Researcher: The target is an SDR family oxidoreductase from Lactobacillaceae.

Target sequence: MKTVLVLGSQKPTARLAIHELSGRDDVHLIELDDEQVDVTYEKTYLPFISDVNIIISFLGPLDVDIAFEGLFDAIRASEVTLTNFVMISTAGIDNEVTGTLQFPAGVSDVNEYLKQQRYAIKVVDEAEIPYTVIRPVTVVDQVAGPVKVYDEGEKMPTGFVSRETVARVAVQSAVEHQYVNQSIGLFQNKKDV

Starting minibinder sequence: MKLRKETYTEEELREIVDEFVEEMKEELERGATLEEVKEKARKVFAENDQLFPFKKAFFEALR

Backbone model:
Amino acid sequence: MKTVLVLGSQKPTARLAIHELSGRDDVHLIELDDEQVDVTYEKTYLPFISDVNIIISFLGPLDVDIAFEGLFDAIRASEVTLTNFVMISTAGIDNEVTGTLQFPAGVSDVNEYLKQQRYAIKVVDEAEIPYTVIRPVTVVDQVAGPVKVYDEGEKMPTGFVSRETVARVAVQSAVEHQYVNQSIGLFQNKKDV
Amino acid sequence: MKLRKETYTEEELREIVDEFVEEMKEELERGATLEEVKEKARKVFAENDQLFPFKKAFFEALR
Repeated sequence: MKTVLVLGSQKPTARLAIHELSGRDDVHLIELDDEQVDVTYEKTYLPFISDVNIIISFLGPLDVDIAFEGLFDAIRASEVTLTNFVMISTAGIDNEVTGTLQFPAGVSDVNEYLKQQRYAIKVVDEAEIPYTVIRPVTVVDQVAGPVKVYDEGEKMPTGFVSRETVARVAVQSAVEHQYVNQSIGLFQNKKDV
Repeated sequence: MKLRKETYTEEELREIVDEFVEEMKEELERGATLEEVKEKARKVFAENDQLFPFKKAFFEALR
């Protein structure tokens, strides 16, 4: 039995990931809806964080910097050892995208958004736990199709990726330990019709 | 708010942040919503990298 904490559980991509996780007999889910609880507050986590094995974060687009500080303060205070940490960030955090990206709604200052994402990644990296950073291009509600995975440091194109694909990769990364200690860009080739 | 110096001491920055907390609490008392105050604060921290070490504490003080 693995206890999986899903942050930002109300978000559409998170709902797809939760649906997939709910079909597994070896998973116990804890869902935090960041519209109902303050995910930046250390005490939010203290009642349950010591039971958590895996975290999947769908938090964002903004405030992920202070949310991860609060989360990792609670992890340190509880001395819990995570077996994996998966976060959804964005393509473009390392100037790796050729072309223009469309960033999530609510992002009016792209430089600040990217700075917050980079800081959140730094917090996770410095915690010295197994983790995956998922860097999708523009996430859309479209039919799933072949996905191209780009390594950290690899140039990648701008484009689109289905929400279902991002959710699937997040679950595979988290519970099947695919892409451990990697930052992966996700791009979906257009389907030939 | 935009800081006037390129370099401040830690003590100067703490004082600036403490004053900023009090200003935002006064706006809440005058009827601003918490989200309006938080949005204003996010812009201040985005404009002033020197204040970043105090960002989490600022938002905690608004609770």

Modeller: All structures and binding effects here are computed predictions, so experiments might show something different.

Researcher: The first step is F to W at position 52, in a binder loop. How does it compare with the starting design?

Modeller: Predicted binding is about the same, so the starting design remains the reference, the design to beat. F52 rests against the target's Y119. W52 keeps that contact, reaches the target's D65, K115 and Q116, and hydrogen bonds to D65. Elsewhere, the backbone of binder A46 gains a hydrogen bond to K115 and binder K56 meets the target's G70, but binder K55 loses its salt bridge to the target's E112. The gains and losses may roughly cancel.

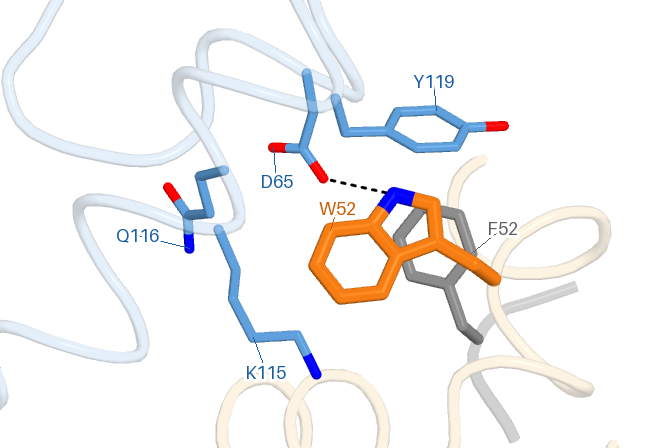
F to W at position 52 beside target D65, K115, Q116 and Y119, with the old side chain gray, the new one orange and target residues blue. Dashes in these pictures mark polar contacts in a single prediction; the text goes by what most predictions agree on, which may be fewer bonds.

Researcher: What about F to Y at position 52?

Modeller: That substitution is predicted to strengthen binding, and it becomes the reference. Y52 lies against the target's D65, K115 and Y119 and hydrogen bonds to D65. Binder A46 again gains its backbone bond to K115, while binder K55 loses its bridge to E112 and settles against D65. Tryptophan also bonds to D65, so that bond is not the whole explanation. The smaller tyrosine ring may supply it with a better fit.

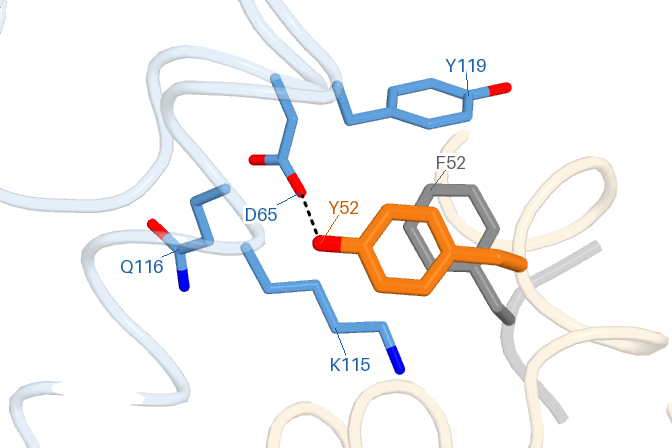
F to Y at position 52, with target D65, K115, Q116 and Y119.

Researcher: And R to I at position 63, the binder's last residue?

Modeller: Isoleucine is predicted to weaken binding. R63 forms a salt bridge with the target's D38, hydrogen bonds to T40 and leans on Y41, all in a target loop. The variant has no reliable modelled placement, but a hydrocarbon side chain can supply neither polar interaction, which probably accounts for the loss.

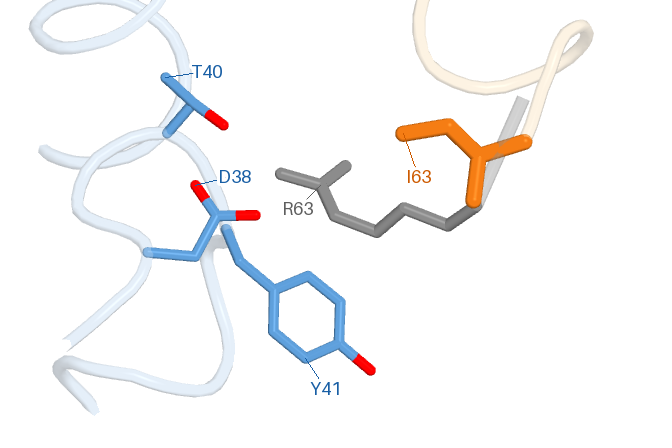
R to I at position 63, with target D38, T40 and Y41.

Researcher: What does R to Q at position 63 do?

Modeller: It is also predicted to weaken binding. Q63 only grazes the target's D38, and the contacts with T40 and Y41 disappear. Glutamine can hydrogen bond, but it is shorter than arginine and uncharged, so polarity alone seems insufficient here.

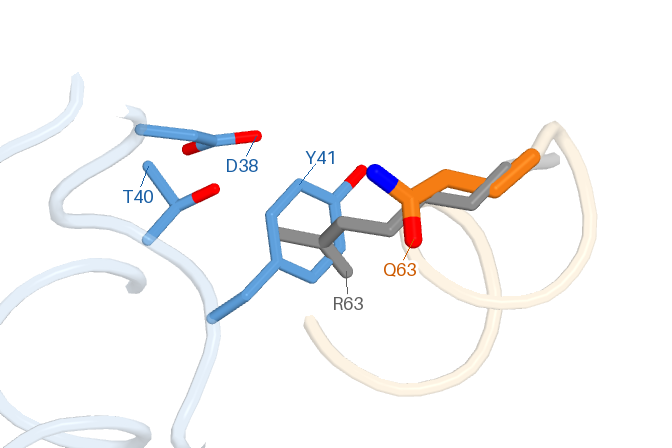
R to Q at position 63, with target D38, T40 and Y41.

Researcher: Next is A to K at position 46, in the binder's second helix.

Modeller: The prediction is much weaker binding. A46 sits against the target's E112, with its backbone hydrogen bonded to K115. A lysine might seem a natural partner for E112, yet this variant cannot be placed with confidence. The space may be too tight for a long side chain, and the new charge would also lie near K115.

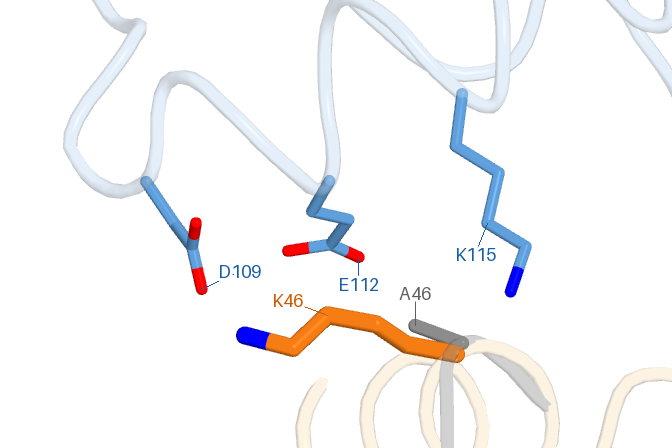
A to K at position 46, laid onto the earlier design's pose, with target D109, E112 and K115.

Researcher: How does Y to Q at position 52 fare?

Modeller: It is predicted to weaken binding sharply, and its position on the target becomes uncertain. Glutamine could in principle replace the tyrosine's hydrogen bond to the target's D65, but it lacks a broad, flat face to lay against K115 and Y119. Since F, W and Y all do better, the aromatic ring appears to matter.

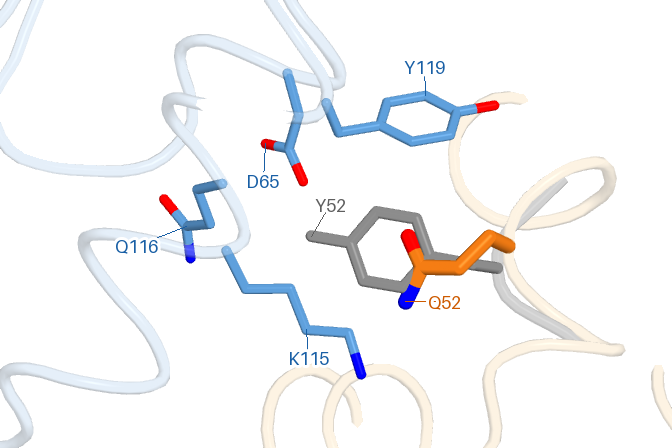
Y to Q at position 52, laid onto the earlier design's pose, with target D65, K115, Q116 and Y119.

Researcher: In the binder's third helix, what about F to N at position 59?

Modeller: Weaker binding is expected. F59 makes a hydrophobic contact with I66, on a target helix. No dependable arrangement emerges for the variant, but a small, polar asparagine would presumably cover that nonpolar side chain poorly.

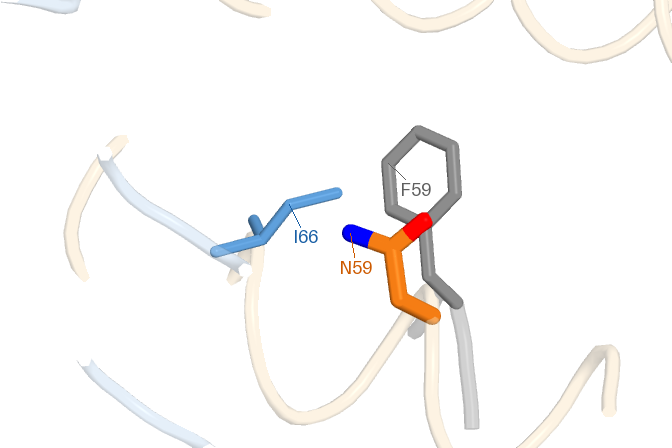
F to N at position 59, with target I66.

Researcher: In the same helix, K to R at position 55?

Modeller: This is predicted to weaken binding greatly. K55 lies along the target's D65 and I66 and forms a salt bridge with D65. Arginine keeps the positive charge, yet the complex is no longer confidently modelled. Its wider, flat tip may not fit where the slim lysine does, so a swap that looks conservative need not be harmless.

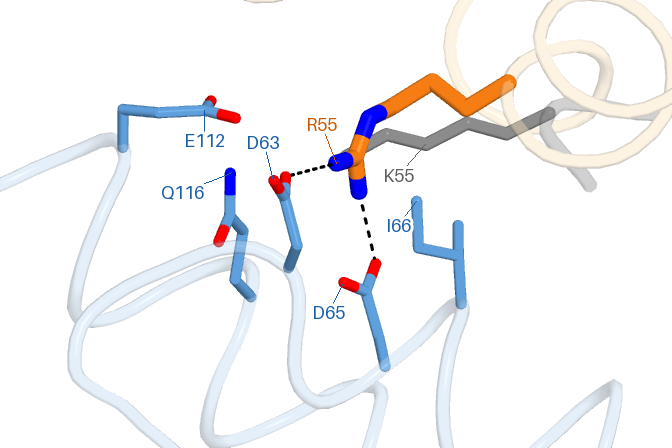
K to R at position 55, with target D63, D65, I66, E112 and Q116.

Researcher: What happens with R to Y at position 63?

Modeller: Tyrosine is predicted to weaken binding as well, and leaves the docking unclear. Its ring could conceivably meet the target's Y41 and its hydroxyl T40, but it cannot form the arginine's salt bridge with D38. It shares that shortcoming with isoleucine and glutamine.

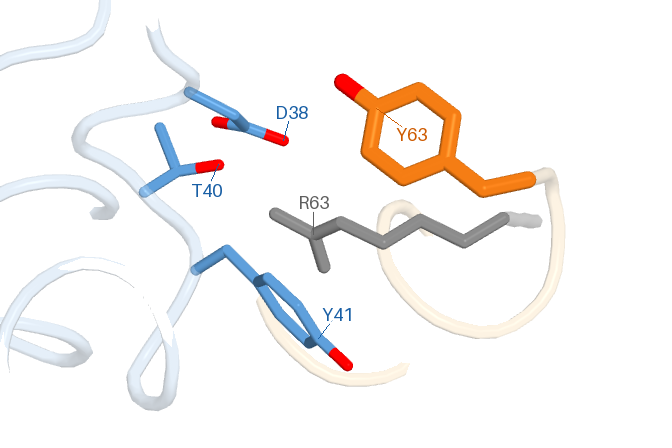
R to Y at position 63, with target D38, T40 and Y41.

Researcher: And K to E at position 55?

Modeller: Predicted binding weakens by a wide margin, with no trustworthy placement. The substitution would put a negative charge where lysine pairs with the target's D65, likely turning attraction into repulsion. Taken with the arginine result, it suggests that this site needs both the charge and the shape of lysine.

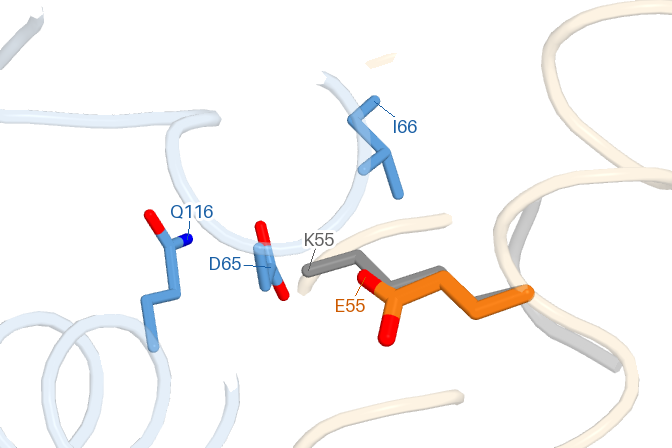
K to E at position 55, laid onto the earlier design's pose, with target D65, I66 and Q116.

Researcher: The next step is A to R at position 57, also in the third helix.

Modeller: It is predicted to strengthen binding, so R57 joins Y52 in the reference. Neither alanine nor arginine makes lasting contact with the target here, and the contacts do not explain the gain. A longer-range attraction to this acidic part of the target is possible, but that is conjecture.

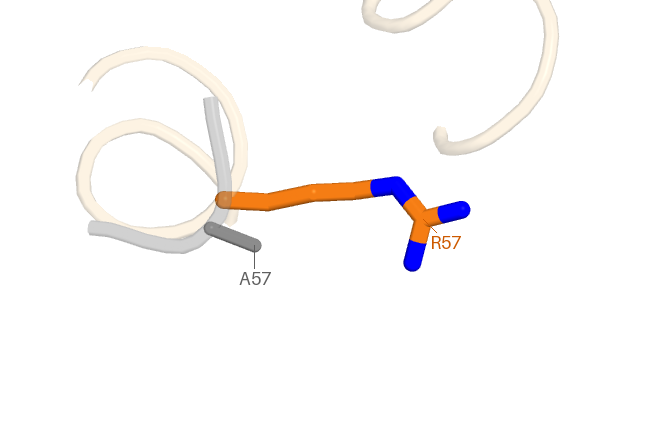
A to R at position 57, with no target residue close enough to be drawn.

Researcher: What about R to H at position 42, in the second helix?

Modeller: The predictions have it weakening binding. R42 forms a salt bridge with the target's loop residue D63 and rests against E112. H42 stays against E112 and even hydrogen bonds to it, but loses D63. Histidine is shorter and mostly neutral, and its new bond apparently does not make up for the lost charge pair.

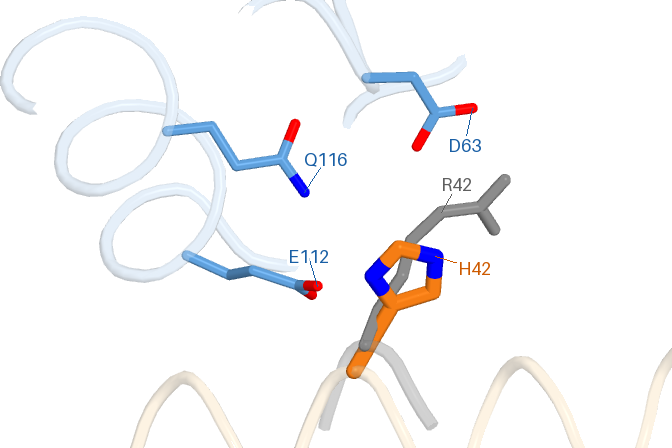
R to H at position 42, with target D63, E112 and Q116.

Researcher: And R to D at the binder's position 63?

Modeller: Aspartate is predicted to weaken binding. It makes no persistent contact with the target, giving up the arginine's hold on D38, T40 and Y41. A short, negative side chain is probably a poor neighbor for D38. Arginine thus outperforms nonpolar, polar, aromatic and acidic replacements.

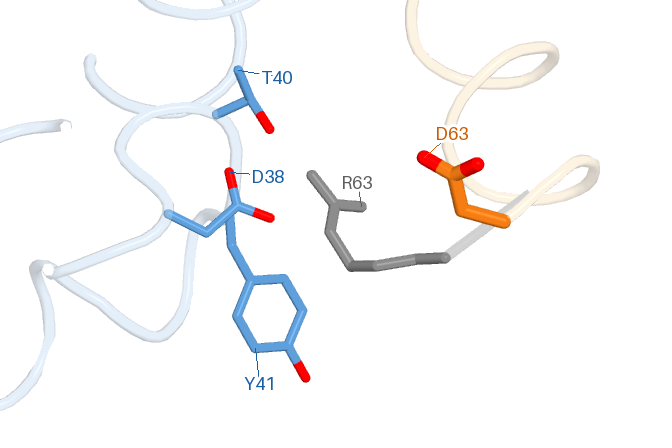
R to D at position 63, with target D38, T40 and Y41.

Researcher: How about D to Y at position 49, in the loop after the binder's second helix?

Modeller: A large weakening of binding is predicted. D49 forms a salt bridge with the target's K115, which binder A46 and Y52 also contact. With tyrosine, the binder's placement is unresolved. The likely costs are the lost charge pair and added bulk in a busy spot, though this variant cannot separate them.

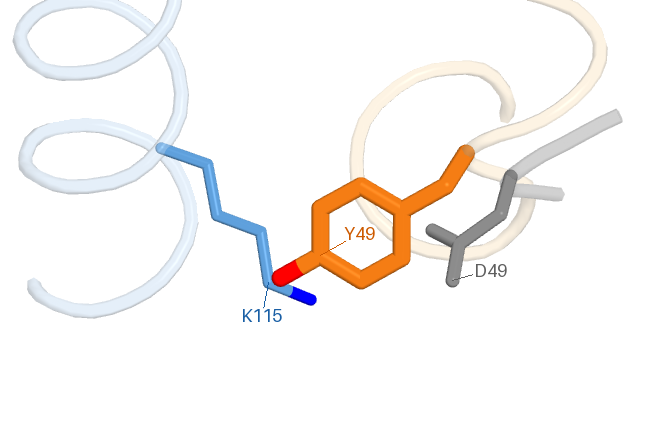
D to Y at position 49, with target K115.

Researcher: Now two substitutions together: K to D at position 55 and E to D at position 60.

Modeller: The pair is predicted to weaken binding severely, and yields no convincing complex. In the reference, binder K55 pairs with the target's D65, while binder E60 sits near the like-charged D73 of the target. The earlier results at position 55 make the lost lysine the main suspect, but this step alone cannot divide the effect.

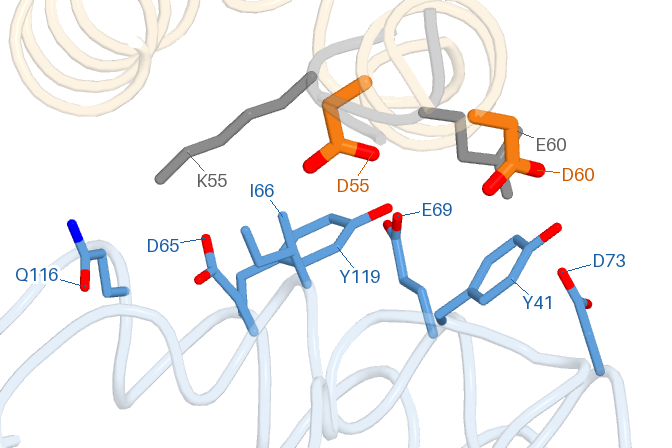
K to D at position 55 and E to D at position 60, with target Y41, D65, I66, E69, D73, Q116 and Y119.

Researcher: What does E to D at position 60 do by itself?

Modeller: Alone, it is predicted to strengthen binding, and it is carried into the reference. The shorter D60 no longer sits close to the target's D73 and only brushes T40. The benefit plausibly comes from easing repulsion between negative charges. This result also points to the change at position 55 as the source of the previous step's loss.

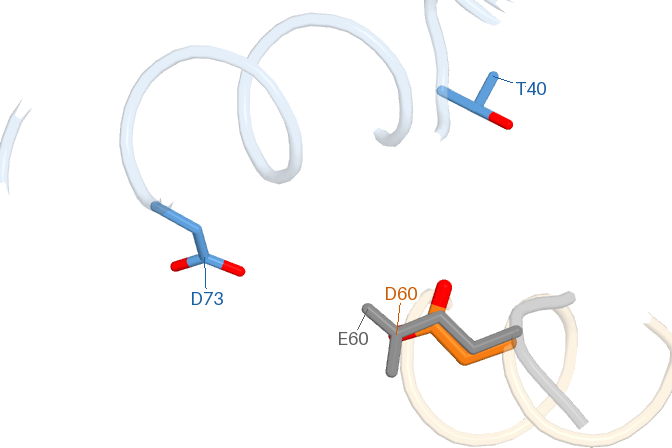
E to D at position 60, with target T40 and D73.

Researcher: What about A to G at position 46 with Y to G at position 52?

Modeller: Together they are predicted to weaken binding substantially, and the binding arrangement is left in doubt. They remove the methyl group that meets the target's E112 and the tyrosine side chain that engages D65, K115 and Y119. Glycine may also loosen the binder's helix and loop. Neither substitution appears alone, so their shares are unknown.

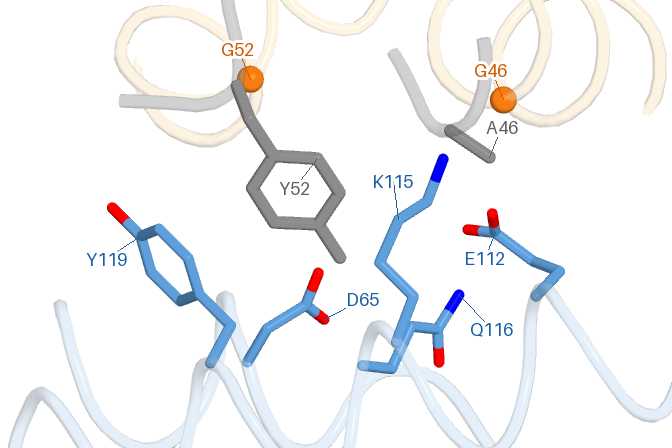
Y to G at position 52 and A to G at position 46, with target D65, E112, K115, Q116 and Y119.

Researcher: And M to Q at position 24, in the binder's first helix, with F to Y at position 54, in a loop?

Modeller: This combination is predicted to strengthen binding and becomes the reference. Neither position holds a consistent contact with the target, before or after, so the interface offers no explanation. Both substitutions add polarity and might affect the binder's own structure, but neither can be credited separately.

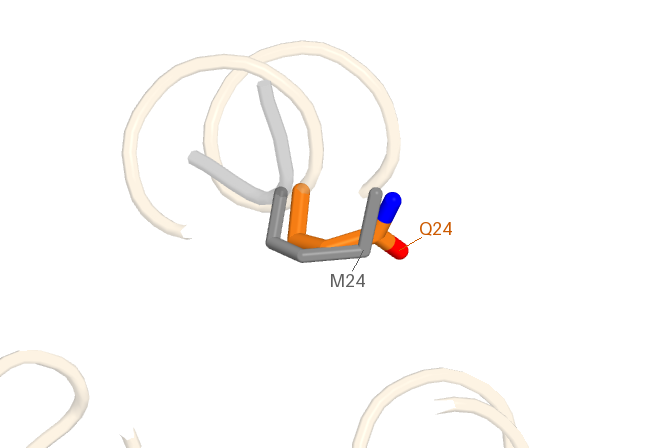
M to Q at position 24, with no target residue close enough to be drawn.

Researcher: Which design comes out best overall?

Modeller: That latest reference, which carries Q24, Y52, Y54, R57 and D60. It is predicted to bind far more strongly than the starting design, with a confidently modelled interface.

Final sequence: MKLRKETYTEEELREIVDEFVEEQKEELERGATLEEVKEKARKVFAENDQLYPYKKRFFDALR

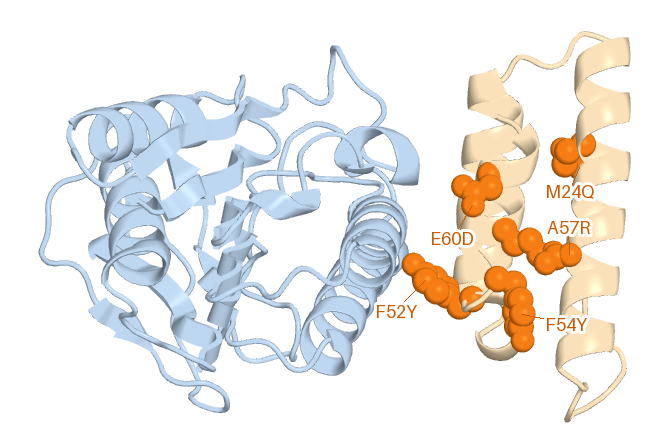
The whole final complex, with the target pale blue, the binder pale orange and the side chains that differ from the start as orange spheres.

Researcher: So what does this target want from a binder?

Modeller: The predictions favor positive side chains matched to its acidic residues: binder R42 for target D63, K55 for D65, and R63 for D38, with T40 and Y41 alongside. Binder K56 also bridges to D73 and touches I66, E69 and G70, though it is never varied. The target's K115 calls for the opposite charge, supplied by binder D49.

Among these charge pairs, the predictions favor a small alanine at position 46 against the target's E112, a hydrophobic phenylalanine at 59 against I66, and an aromatic ring at 52 against K115 and Y119, preferably a tyrosine that also hydrogen bonds to D65.

They argue against neutralizing or reversing the paired charges, replacing lysine at 55 even with arginine, putting a long side chain at 46, removing the rings at 52 or 59, and holding an acidic side chain close to the target's D73.